Designing a nanobody against a RidA family protein

A tryptophan sits in one of the loops of this site on a RidA family protein, among acidic side chains and patches of nonpolar surface.

Target sequence: MMERYDVGPRMSEMTVHNKVAYLSGQIPEDTSQDITGQTRQVLAEIDKLLALVASDRQHVLRAEVFLADIADFDGMNKAWDEWVVEGATPARATFEAKLAHAEWKVEIVITAAVP

Starting nanobody: QVQLQESGGGLVQAGGSLRLSCAASGSSSRIYRMTWYRQAPGKQREWVATMERYRFADYASSVEGRFTLSRDNAKNTVYLQMNSLKPEDTAVYYCNLRSFGEEYWGQGTQVTVSS

All structures and binding effects here come from calculation, not experiment. Each step mutates the template, meaning the best nanobody so far, and is compared with it. Numbering is sequential along each chain, not an antibody scheme. The starting nanobody has no reliable modelled position on the target.

1. What happens with Y32→H in CDR1 and F100→Y in CDR3? The pair is predicted to boost binding and becomes the template. A defined complex appears, with H32 against target E13 and Y100 against target E45 and K48. Both hydrogen-bond to E45, and Y100's backbone bonds to target D6. Tyrosine adds a hydroxyl that phenylalanine lacks, plausibly suiting this acidic spot, though either mutation could be responsible.

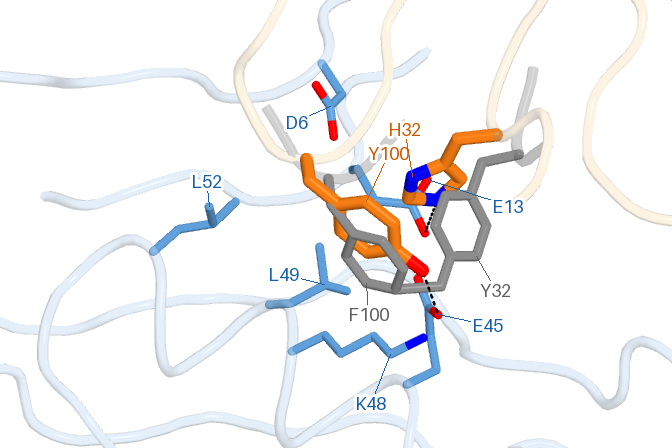
Y32→H and F100→Y near target D6, E13, E45 and K48, with old side chains gray, new ones orange and target residues blue. Throughout, dashed lines are the polar contacts of just the one model drawn; only those that persist from model to model count as bonds in the text.

2. How do R33→K in CDR1 and G101→W in CDR3 fare? They come out far behind in the prediction, with no dependable binding position. R33 had a salt bridge to target E13, and both R33 and G101 hydrogen-bonded to target D6. Lysine keeps the charge with fewer hydrogen-bond donors, while tryptophan may crowd a close backbone approach.

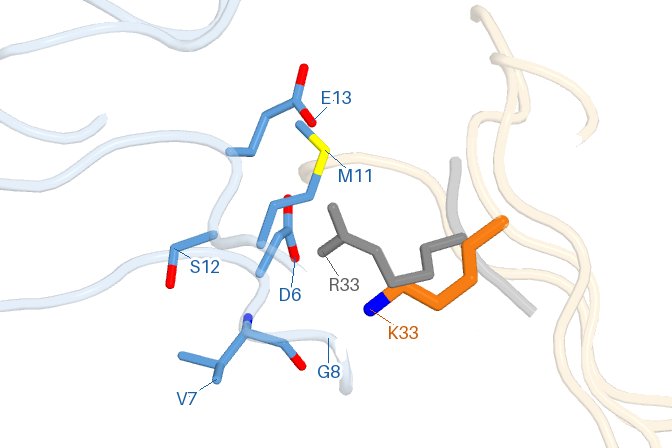
R33→K beside target D6, G8 and E13.

3. What about R30→K in CDR1 with F56→S in CDR2? This is expected to hurt, and the complex becomes uncertain. R30 formed salt bridges with target E29 and E45, and F56 rested on target H101. Lysine may span the glutamates less well than arginine's broad tip, and serine removes the ring.

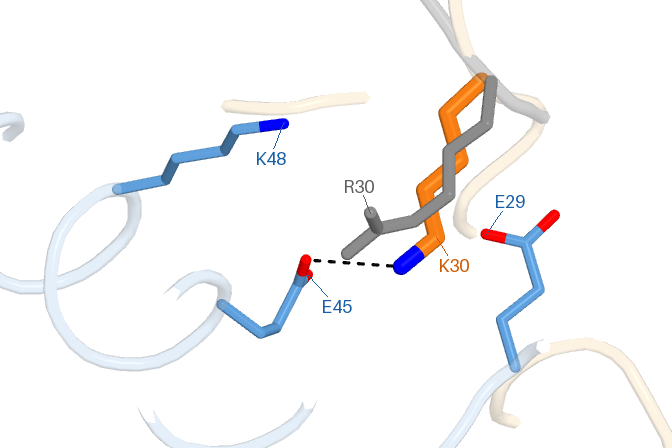
R30→K beside target E29, E45 and K48.

4. Do H32→Q, F56→W and Y100→K help or hurt? The variant is predicted to bind more weakly and cannot be placed reliably. It replaces both rings that hydrogen-bonded to target E45 and enlarges the one against target H101. Lysine could pair with E45, but might be repelled by the target's neighboring K48.

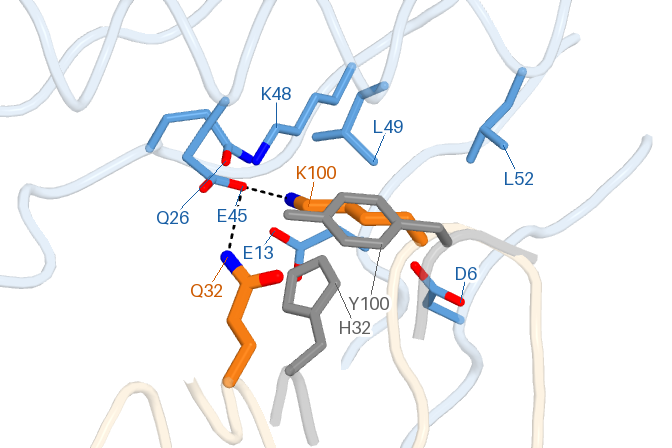
Y100→K and H32→Q near target E13, E45 and K48.

5. What follows from R33→G, F56→Y and, in CDR3, E102→G? The prediction puts them behind, without a clear docking arrangement. E102 only grazed target D6, and tyrosine keeps the ring that met target H101. Losing the side chain that reached target G8 and E13 may matter more, as may the flexibility of added glycines.

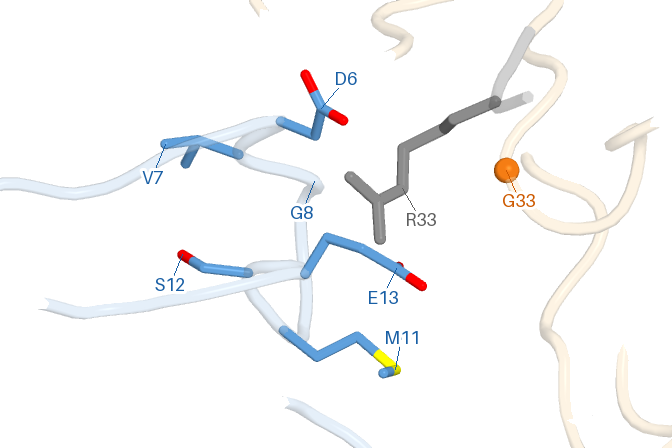
R33→G beside target D6, G8 and E13.

6. Where do R55→Y in CDR2 and R98→K in CDR3 lead? They are predicted to stabilize the complex and are carried forward. R55 merely brushed target H101, whereas Y55 nestles against target I27, H101 and W104 and hydrogen-bonds to the backbone of E29. An aromatic ring seems well matched to this largely nonpolar patch. K98 keeps the arginine's contact with target D6 and its bond to V7's backbone, but lies less closely against V7.

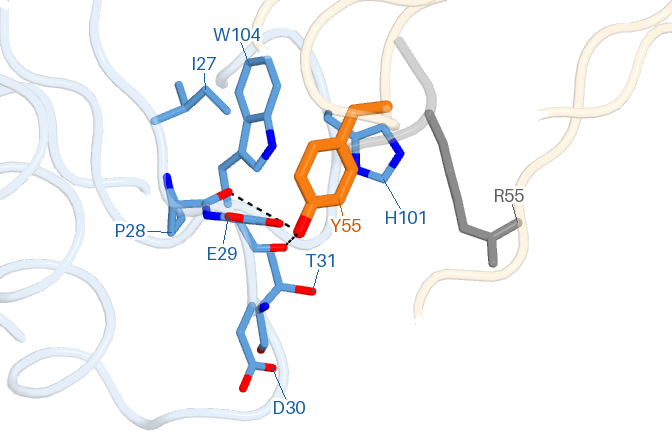
R55→Y among target I27, E29, H101 and W104.

7. How does R30→K do alongside F56→V? The pair is expected to hurt. R30's salt bridges to target E29 and E45 give way to glancing contact, and V56 loses the phenylalanine's faint touch on target A100. Elsewhere, H32 slips from target D6 and E13, and Y55 from W104. Positive charge alone seems insufficient at position 30, although this mutation is never tested by itself.

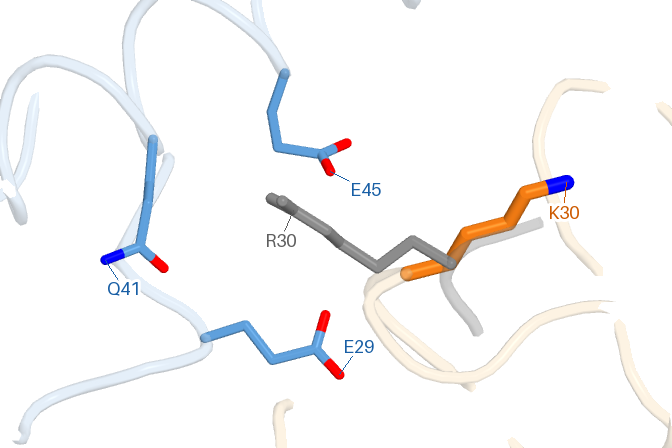
R30→K near target E29, Q41 and E45.

8. What is the effect of R33→S, F56→L and E102→D? They are predicted to diminish binding, so the template stays. R33 lay along target D6, M11, S12 and E13, with a salt bridge to the last, but serine makes no lasting contact. Neither does L56, and D102 skims target D6 as before. The emptied space at position 33 is the likeliest cost.

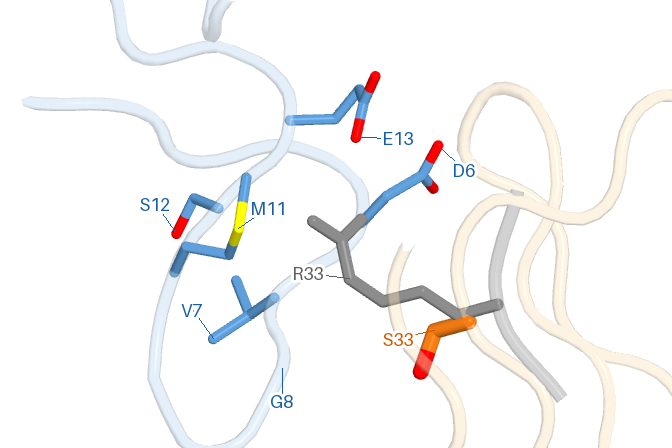
R33→S beside target D6, M11, S12 and E13.

9. And Y55→S with Y100→R? This variant falls far behind in the prediction and has no trustworthy placement. Y55 covered target I27, H101 and W104, while Y100 lay across target E45, K48, L49 and L52. Serine is probably too small for the first patch, and arginine poorly suited to the lysine and leucines of the second.

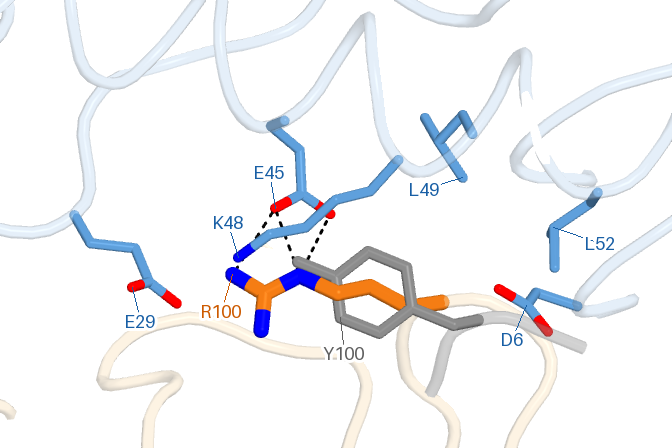
Y100→R near target E45, K48, L49 and L52.

10. What do R53→S in CDR2 and E102→Q do? They are expected to help, and the template takes both. Position 53 trades a salt bridge with target E13 for a light touch on I27, while Q102 stays at the fringe of target D6. Nearby, H32 gains contact with target D6, R33 with G8 and E52 with P9. Less bulk may let the loops settle, and glutamine removes a negative charge near D6.

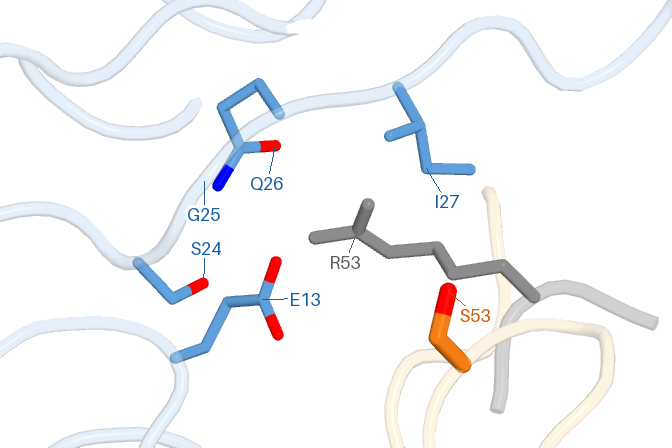
R53→S near target E13 and I27.

11. How does the template respond to R33→I and, in CDR2, E52→D? The result is predicted to bind more tightly and becomes the new template. I33 still touches target G8 but gives up arginine's salt bridge to E13 and bonds to the D6 and M11 backbones. D52 meets target M11 instead of P9, S53 now hydrogen-bonds to E13, and Y54 gains contact with M11. Isoleucine's compact, branched shape may fit the loop where lysine, glycine and serine did not, though D52 could supply the gain.

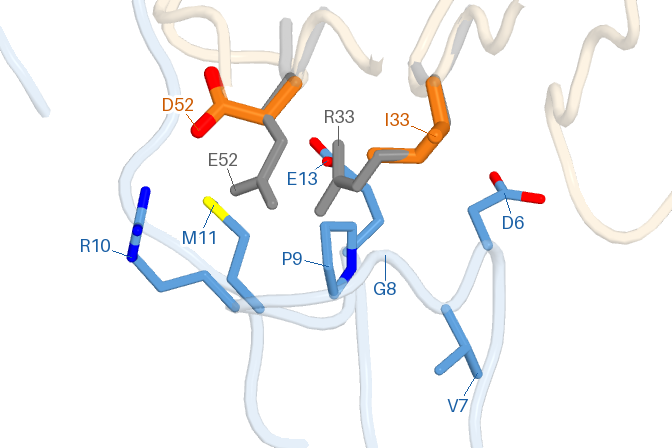
R33→I and E52→D beside target G8, P9, M11 and E13.

12. What comes of Y54→L and F56→G in CDR2, with K98→L? The trio comes out ahead in the prediction and is kept. L54 sheds tyrosine's hydrogen bonds to target G25, H101 and E107 but sits against M11, I27 and W104. G56 abandons target A100 and H101, and Y55 picks up H101. L98 lies against target D6 and V7, without lysine's hydrogen bond. Nonpolar fit may outweigh the lost bonds, and position 56 apparently needs no ring here.

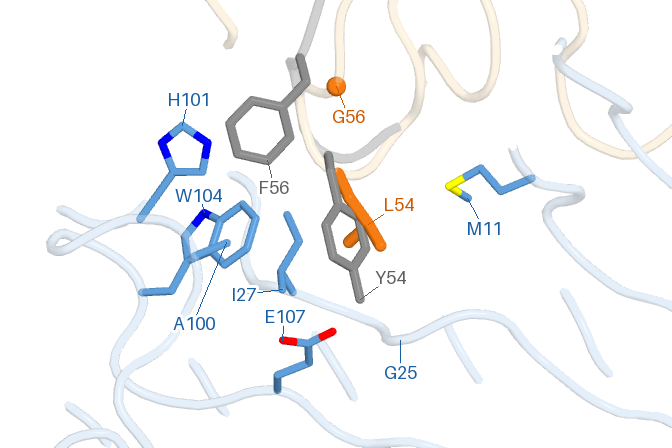
Y54→L and F56→G near target M11, I27, H101 and W104.

13. What if CDR3 takes L98→G and G101→D? They are predicted to destabilize the complex greatly, leaving its arrangement unresolved. Glycine removes the side chain that covered target D6 and V7. Aspartate brings negative charge to a position whose backbone bonded to D6, so repulsion is plausible.

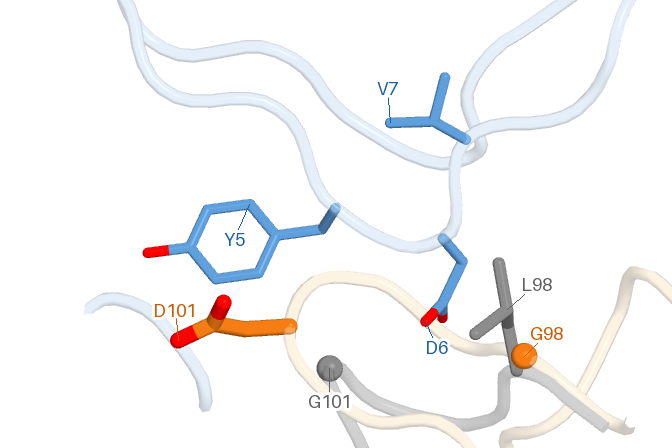
G101→D and L98→G, overlaid on the template's pose, near target Y5, D6 and V7.

14. Does G101→D fare differently with Y100→K? This pair, too, is expected to hurt badly, and no convincing complex forms. Both original residues bonded to target D6 through their backbones, and Y100's ring reached target L49 and L52. Losing that ring and crowding D6 could each contribute.

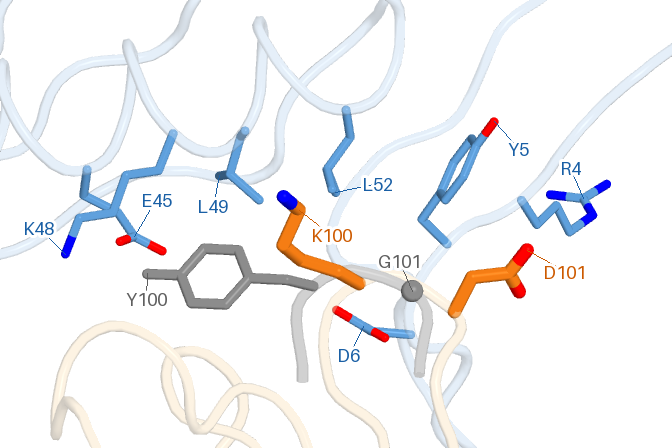
Y100→K and G101→D, overlaid on the template's pose, near target D6, E45 and K48.

15. How about I33→M, D58→F in CDR2 and S99→K in CDR3? The variant is predicted to bind far more weakly, with its position in doubt. I33 fitted against target D6 and G8, D58 touched target P9 and formed a salt bridge with R10, and S99's backbone bonded to D6. Phenylalanine cannot make that salt bridge, and the longer methionine and lysine may crowd the loop.

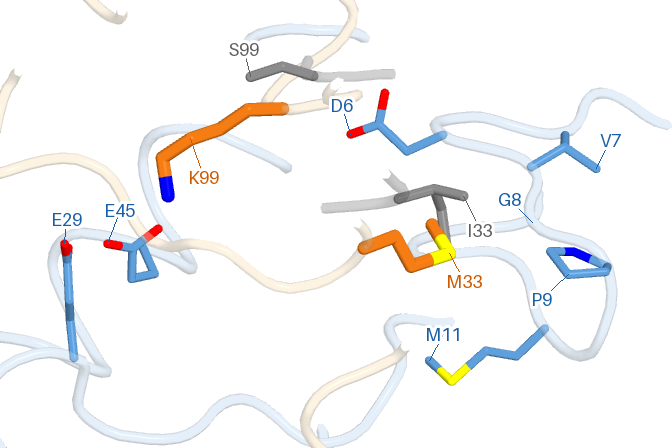
I33→M and S99→K near target D6, G8 and P9.

16. What do H32→K and S53→F bring? They are predicted to diminish binding sharply, and no settled complex emerges. H32 hydrogen-bonded to target D6 and E45, and S53 to target E13. Lysine may not reproduce histidine's bridging geometry despite its favorable charge, while phenylalanine puts nonpolar bulk beside a carboxylate.

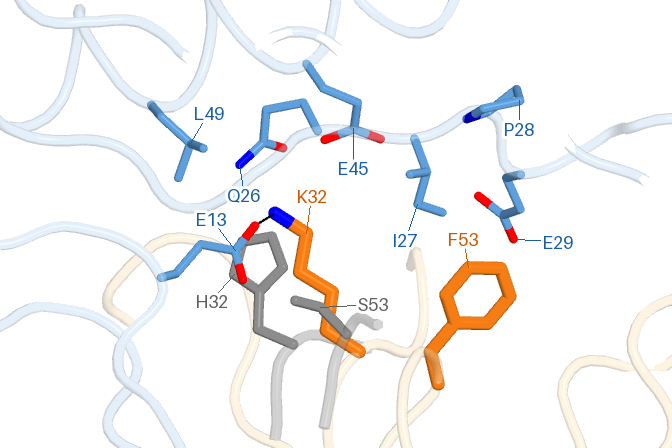
H32→K and S53→F near target E13, I27 and E45.

The best design is the template from step 12, combining the mutations of steps 1, 6, 10, 11 and 12. It comes out far ahead of the start in the prediction, with a confidently modelled interface.

Final nanobody: QVQLQESGGGLVQAGGSLRLSCAASGSSSRIHIMTWYRQAPGKQREWVATMDSLYGADYASSVEGRFTLSRDNAKNTVYLQMNSLKPEDTAVYYCNLLSYGQEYWGQGTQVTVSS

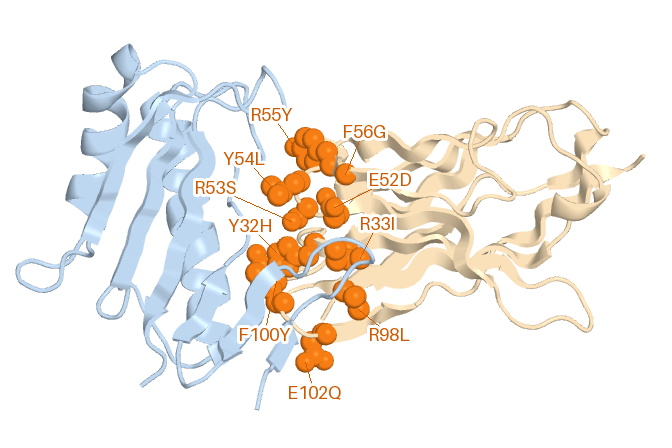
The final complex, with the target pale blue, the nanobody pale orange and side chains that differ from the start as orange spheres.

What does this target want? Because mutations came in groups, individual preferences remain inferences. Around target D6, the predictions favor backbone hydrogen bonds from nanobody positions 99 to 101, with serine at 99, glycine at 101 and branched nonpolar side chains at 33 and 98. Target E45 is best served by nanobody R30, H32 and Y100, whose ring also covers the target's K48, L49 and L52. The target patch of M11, I27, H101 and W104 suits leucine at 54 and tyrosine at 55. A small hydrogen-bonding residue at 53 meets target E13, and aspartate at 58 pairs with target R10.

The predictions discourage lysine in place of R30, H32 or Y100, bulk or negative charge at 101, a large ring at 53, and shrinking positions 33, 55 or 98 to serine or glycine. Although the site is acidic, they favor close fit over added positive charge.